The target is a RES family NAD+ phosphorylase from an Omnitrophica bacterium.

Target sequence: MEVFRVAREAYKTDLSGTGARINGGRWNSPGKAVLYTSENRSLAILETLVHITSRTVTSDLWIATLDIPESVRIDHLNVVKLPSNWNRFRAPLEVVQIGNRWLSEGKTLGLRVPSVLAEQESNILLNPHHPEMDQVEITDVRRLRVDGRLLRPLNRL

Starting nanobody sequence: QVQLVETGGGLVQPGGSLRLSCTASGFTFNEGKMHWVRQAPGKGLEWLSSIFVDGSGPSYADSVKGRFTISRDNAKNTLYLQMNSLQPDDTAVYFCARAEMFGLSYEIGYWGQGTQVTVSS

Co-folded model of the target and the binder:
């Protein structure tokens, strides 16, 4: 399967999950490495654009395609078990702990989770310390140009 | 022109205390989460502590919880780490780091040059 990741040039081929290890994310606490990817290019782009605060960042965006062999198992999160507030802007602790448990169990390379931005679509968490991570290949890396119409402010919200 | 400058390191005896400071320039300090990390001799980077932009939600690695306290002064563009009950295992170069929000996770955008902390009799 293919998954997609948008990054700045300095990190365009970085699969270490170091940013999430330092910062945490929706599905992990600080101190735990996770590589966040999306199942679609458009979702990876959308996930990036909602947090852009400076036009200068948009000139340094790259999109990577990763190939995950079909023999590699990706778990699916049971969405019925999510708390009702799972999609809050700041992730509830329950949501973060779901990812923390998946990492500590270490059974699978990946976990498929719903996107807050498009809840019928998925982001794919990858555990960079899982033995199967060395089977993941970067198959393409290219500069991402953001159409200026996507950067217009929404002044009436 | 972006700079993070750590100060306050030095030699201290076991059980002692140090206060680290990190002064920021060249970016908007009060818009991002800040972190302390360290690198001990022969080891990789270890995350220690983080604090949100509004000073809320300080978090700590288990190895330092209860001994270290993170704080920030947004008016002075300064991040602090109070380190108490220091032990020889705390010997490392200490770095402050600025996270930038980027899609689903953060990327570390800026690092300081580090300050050496040595705990030894």
């Amino acid at each position: 399967m293919e998954v997609f990741r948008v990054a700045r040039e300095a990190y365009k081929t970085d699969l270490s999950g170091t940013g999430a290890r330092i910062n945490g994310g929706r599905w992990n606490s600080p101190g735990k490495a996770v590589l966040y990817t999306s199942e679609n290019r458009s979702l990876a782009i959308l996930e990036t654009l909602v947090h852009i605060t400076s036009r200068t960042v948009t000139s340094d965006l790259w999109i990577a395609t990763l190939d995950i062999p079909e023999s590699v198992r990706i778990d699916h999160l049971n969405v019925v078990k999510l708390p009702s507030n799972w999609n809050r802007f700041r992730a509830p602790l329950e949501v973060v702990q779901i990812g923390n448990r998946w990492l500590s169990e270490g059974k699978t390379l990946g976990l498929r989770v719903p996107s807050v931005l498009a809840e019928q679509e998925s982001n794919i968490l990858l555990n960079p310390h899982h033995p199967e991570m060395d089977q993941v290949e970067i198959t393409d890396v290219r500069r991402l140009r953001v159409d200026g119409r996507l950067l217009r402010p929404l002044n009436r919200l | 022109q972006v700079q993070l400058v750590e100060t306050g390191g030095g030699l201290v005896q076991p059980g002692g205390s140090l206060r680290l400071s990190c002064t920021a320039s060249g970016f908007t300090f009060n818009e991002g989460k800040m972190h302390w990390v360290r690198q001990a001799p022969g080891k990789g980077l270890e995350w220690l502590s983080s604090i949100f932009v509004d000073g809320s939600g300080p978090s700590y690695a288990d190895s330092v919880k209860g001994r270290f306290t993170i704080s920030r002064d947004n008016a002075k563009n300064t991040l602090y780490l109070q380190m108490n009950s220091l032990q020889p295992d705390d010997t490392a170069v200490y770095f402050c780091a600025r996270a930038e929000m980027f899609g689903l996770s953060y990327e570390i955008g800026y690092w300081g040059q580090g300050t050496q902390v040595t705990v030894s009799s």

Every structure and every effect on binding described here is predicted by computation, not measured.

Q: In the binder, Ser56 of CDR2 grazes target Arg90, and Phe102 of CDR3 rests against target Arg8, Val57 and Leu61. What does S56W/F102M do?

A: It is predicted to be harmful, so the starting nanobody remains the parent sequence. No reliable pose emerges. Methionine may fill the ring's space poorly, but either swap could be responsible.

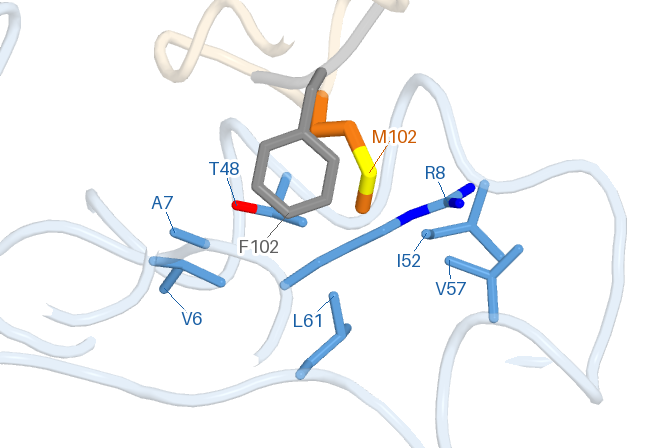
F102M near target Arg8, Val57 and Leu61, with the old side chain gray, the new one orange and target residues blue. These views use one predicted model apiece and draw its polar contacts as dashes; the text counts only contacts that most of the models share.

Q: Met101 in the binder's CDR3 lies against target His51. How does M101P fare?

A: It ranks about the same and is not kept. Proline still meets His51, so this contact seems not to need a long side chain. Binder Leu104 gains contact with target Thr37, while binder Glu107 settles against target Arg8 and loses its salt bridge to Arg5.

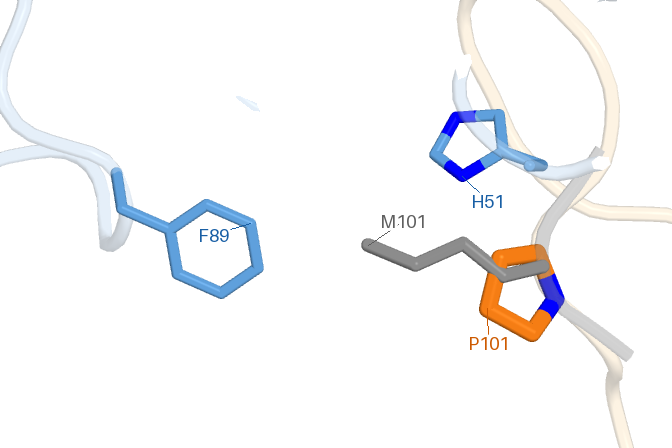
M101P beside target His51 and Phe89.

Q: Binder Phe102 contacts target Arg8, Val57 and Leu61, and Ser105, also in CDR3, touches target Tyr36. What follows from F102I/S105K?

A: The pair is expected to hurt, and the candidate cannot be placed with confidence. Branched isoleucine may be a poor substitute for a flat ring, or lysine may be too long for serine's spot.

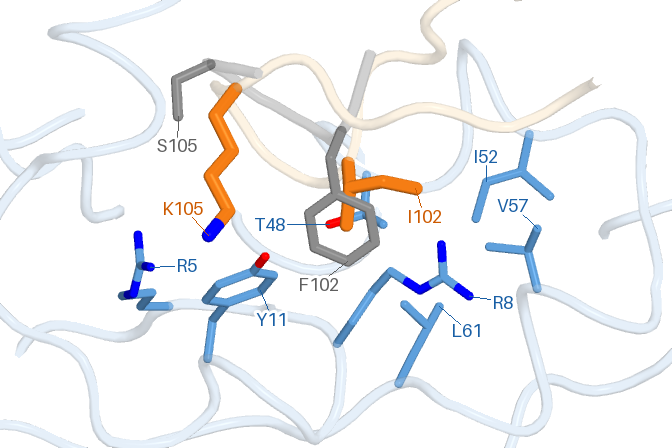
F102I/S105K among target Arg5, Arg8, Tyr11, Val57 and Leu61.

Q: His35 in the binder's CDR1 touches and hydrogen-bonds to target Ile22 and Asn23, and Tyr106 in CDR3 leans on the same asparagine. How does H35Y/Y106E compare with the parent sequence?

A: It ranks worse, with no dependable pose. Both swaps alter the surroundings of target Asn23, perhaps crowding it or replacing its aromatic cover with an unpaired charge.

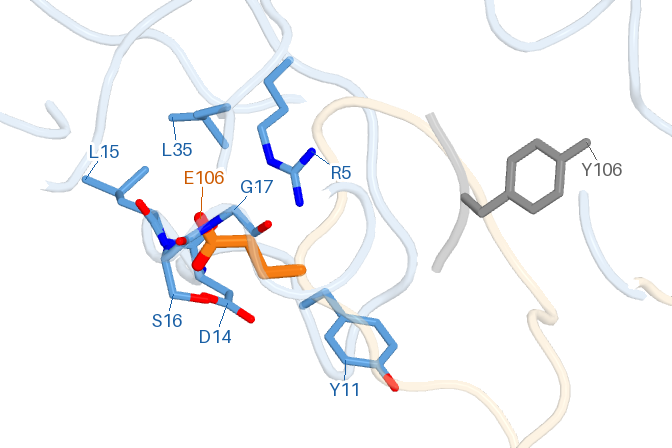
Y106E, laid onto the parent's pose, near target Arg5, Tyr11 and Asp14.

Q: Binder Glu31, in CDR1, has no lasting contact with the target. Does E31D matter?

A: The swap is predicted to be harmless, and the parent sequence stays. Asp31 keeps the charge and likewise lacks a steady partner, which may explain the tie. Elsewhere, binder Glu100 gains a salt bridge to target Arg55, the backbone of binder Ile108 hydrogen-bonds to target Arg8, and binder Phe52 leaves target Arg90.

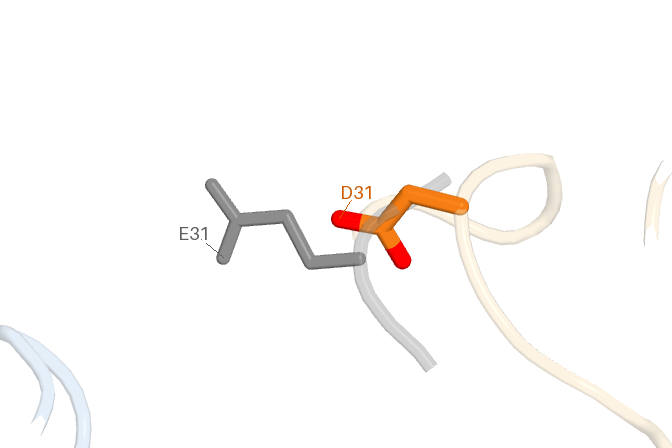
E31D, with no target residue close enough to draw.

Q: Binder Lys33, in CDR1, hydrogen-bonds to the backbone of target Asn23, while the backbone of Gly103 in CDR3 bonds to target His51. What is the effect of K33V/G103L?

A: This candidate ranks worse, and its placement is uncertain. Valine's side chain cannot make lysine's hydrogen bond, and leucine may not fit where glycine does. Either could account for the result.

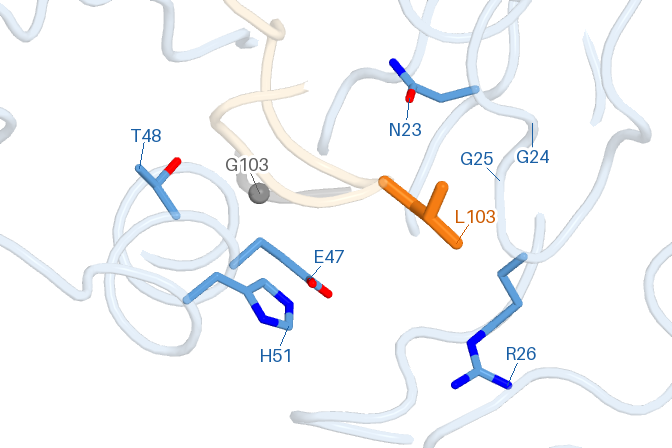
G103L, laid onto the parent's pose, near target Asn23, Glu47 and His51.

Q: What about G103H alone, at the binder glycine whose backbone bonds to target His51?

A: It is expected to hurt. No trustworthy pose is found, but the single swap isolates this position. The loop probably needs glycine's small size or its freedom to adopt unusual backbone angles.

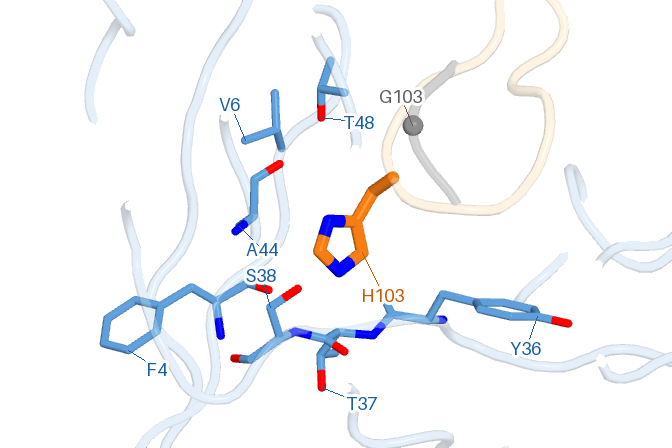
G103H with target Tyr36, Thr37, Ser38 and Thr48.

Q: F102N/S105L replaces the binder ring that meets target Arg8, Val57 and Leu61, along with the serine beside target Tyr36. Where does it rank?

A: Worse than the parent sequence, and without a convincing pose. Polar asparagine plausibly suits the greasy valine and leucine patch less well, though added bulk at binder position 105 could also contribute.

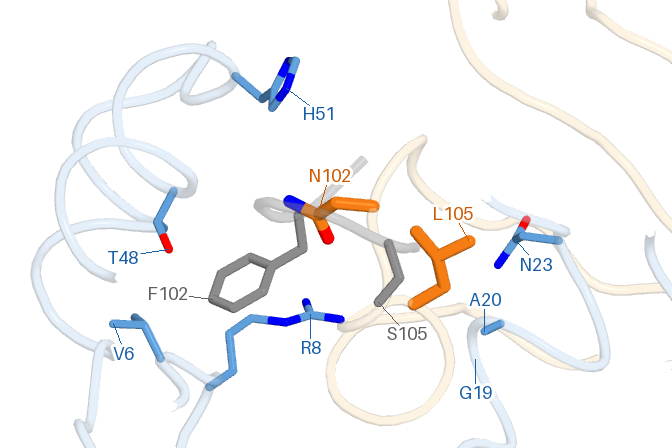
F102N/S105L, laid onto the parent's pose, near target Val6, Arg8, Asn23 and His51.

Q: Binder His35 hydrogen-bonds to target Asn23 and the Ile22 backbone, and Phe52 in CDR2 lies against target Arg90. What happens with H35L/F52W?

A: The pair is predicted to be harmless, but is not carried forward. Leu35 touches Asn23 while giving up the hydrogen bonds and the Ile22 contact, and Trp52 keeps an aromatic face on Arg90. Those bonds may be dispensable, unless tryptophan offsets their loss.

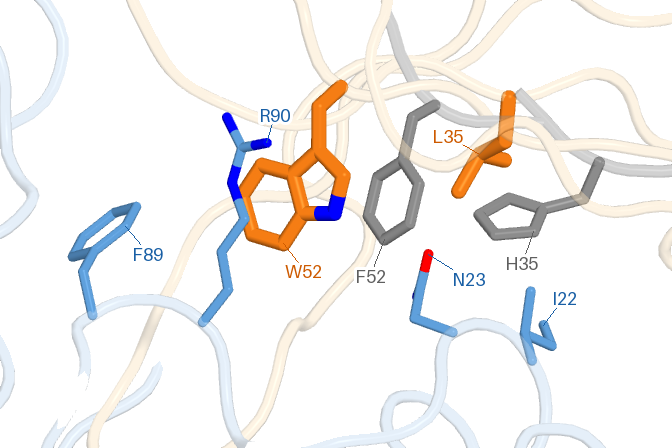
H35L/F52W with target Ile22, Asn23, Phe89 and Arg90.

Q: In the binder's CDR3, the backbones of Gly103 and Ile108 bond to target His51 and Tyr11 respectively, and Ile108 also touches target Ile22. How does G103N/I108F do?

A: It is predicted to be harmful, leaving the pose unresolved. Losing glycine may be enough, as G103H suggests, but the larger phenylalanine cannot be ruled out.

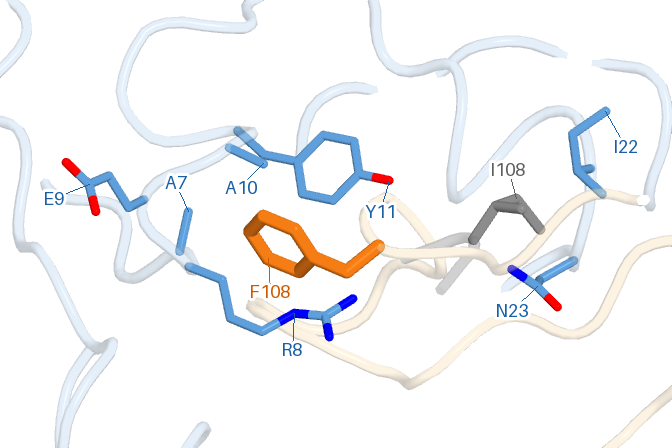
I108F, laid onto the parent's pose, near target Arg8, Tyr11 and Ile22.

Q: Binder His35 and Tyr106 both contact target Asn23. What comes of H35R/Y106V?

A: These swaps are expected to hurt, and no clear binding arrangement appears. Arginine may be too long for a site that accepts histidine or leucine, or valine may cover Asn23 less well than a ring.

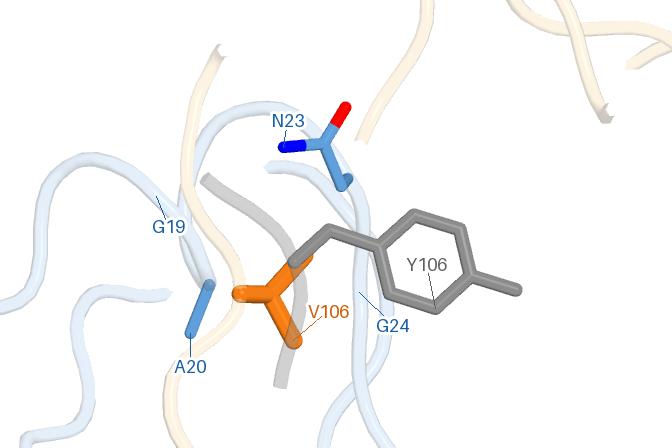
Y106V near target Gly19, Ala20, Asn23 and Gly24.

Q: Binder Ser50, in CDR2, only brushes target Ile22, whereas binder Ile108 sits against it and bonds to target Tyr11. What does S50A/I108V change?

A: The candidate ranks worse. Removing just a hydroxyl and a methyl group might loosen the fit around Ile22, but there is no reliable pose to confirm this.

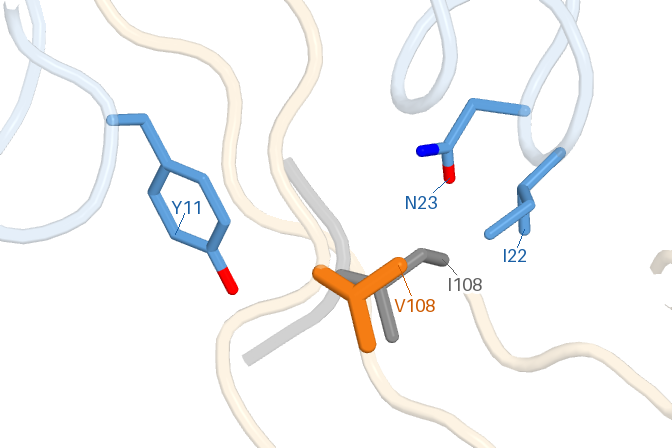
I108V beside target Tyr11, Ile22 and Asn23.

Q: Binder His35 engages target Ile22 and Asn23, and Leu104 in CDR3 nestles among target Tyr36, Glu47 and Asn123. How does H35W/L104F turn out?

A: The prediction is that it is harmful, with the new contacts uncertain. Both side chains grow, so crowding at either site is a reasonable guess.

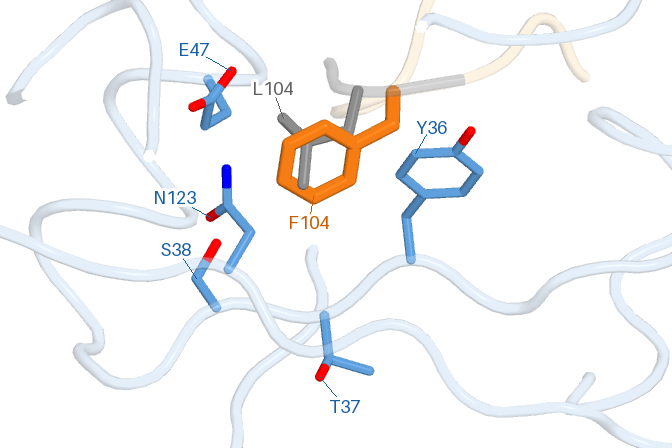
L104F among target Tyr36, Glu47 and Asn123.

Q: Gly109 in the binder's CDR3 makes only glancing contact with target Arg8. What does G109R do?

A: It is predicted to be helpful, and this candidate becomes the parent sequence. Arg109 lies close to Arg8, where like charges would ordinarily repel. Binder Glu107 now rests against Arg8 and loses its salt bridge to target Arg5. These contacts do not readily explain the gain.

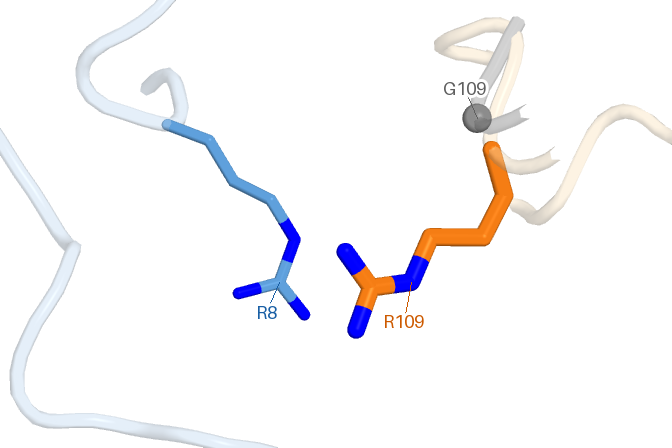
G109R beside target Arg8.

Q: Neither Phe29 in the binder's CDR1 nor Gly57 in CDR2 touches the target consistently. How does F29S/G57E fare?

A: It ranks far better, and both swaps join G109R in the parent sequence. Neither new residue makes a steady contact, but the pose shifts. Target Arg90 gains a salt bridge from binder Asp54 and a hydrogen bond from Ser56, and binder Leu104 forms a backbone-to-backbone hydrogen bond with target Arg26. Binder His35 and framework Val37 let go of target Ile22. The benefit seems indirect, perhaps through loop shape, and cannot be assigned to one swap.

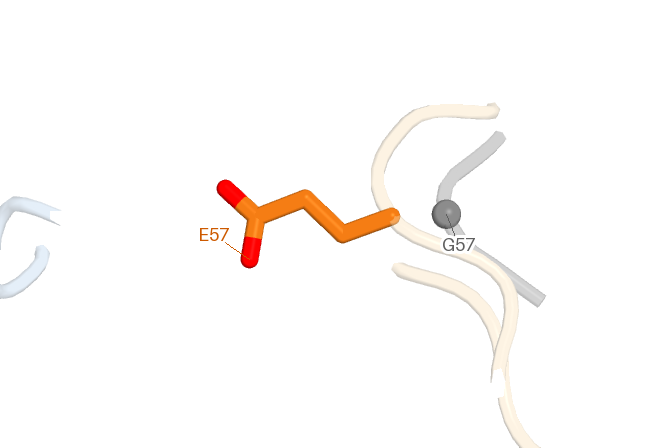
G57E, with no target residue near enough to be shown.

Q: Binder Met101 still lies against target His51. What does M101P do in this parent sequence?

A: Here it is expected to help, and it is kept. Proline retains the His51 contact. Binder Ser105 leaves target Ala20 and hydrogen-bonds to the backbone of target Gly24, which loses its backbone bond with binder Tyr106. Binder Phe102 parts from target Arg8. Proline's rigidity may suit the shifted pose while offering little in the original one.

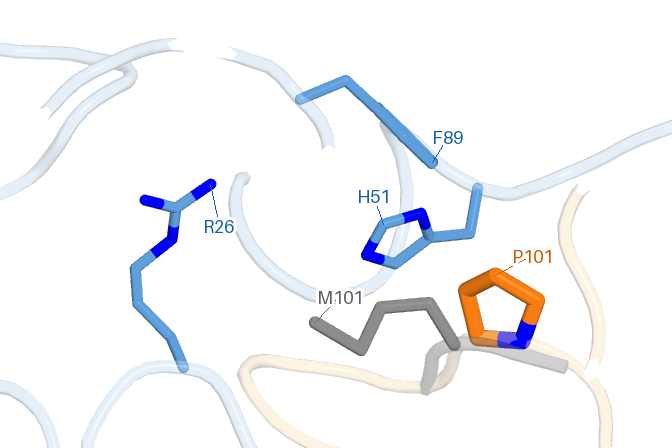
M101P near target Arg26, His51 and Phe89.

The best design overall carries F29S/G57E/M101P/G109R. It ranks far better than the start, and its interface is predicted with confidence.

Final sequence: QVQLVETGGGLVQPGGSLRLSCTASGFTSNEGKMHWVRQAPGKGLEWLSSIFVDGSEPSYADSVKGRFTISRDNAKNTLYLQMNSLQPDDTAVYFCARAEPFGLSYEIRYWGQGTQVTVSS

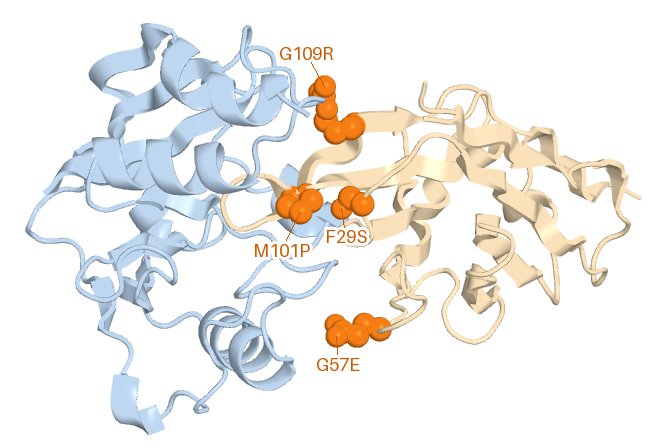
The whole final complex, with the target pale blue, the binder pale orange and the side chains of F29S/G57E/M101P/G109R as orange spheres.

Against this target, the predictions favor a closely fitted CDR3. Binder Pro101 and the Gly103 backbone meet target His51, aromatic Phe102 covers target Val6, Ala7, Thr48 and Leu61, and aliphatic Leu104 fits among target Tyr36, Glu47 and Asn123. Small, polar Ser105 bonds to target Gly24, and acidic Glu107 pairs with target Arg8. Around target Asn23, the favored binder residues are Lys33, Tyr106 and a medium-sized side chain at 35, with framework Trp47 on target Ile22 and Pro30. Target Arg90 takes an aromatic ring at binder position 52, an acid at 54 and a hydroxyl at 56. Binder Arg109 and the Ser29/Glu57 pair are also favored, although their own contacts do not show why.

The clearest swap to avoid is G103H, and every other candidate lacking that glycine also ranks worse. Paired swaps argue more tentatively against losing the binder's rings at 102 and 106, enlarging 35, 104 or 105, or resizing Ile108.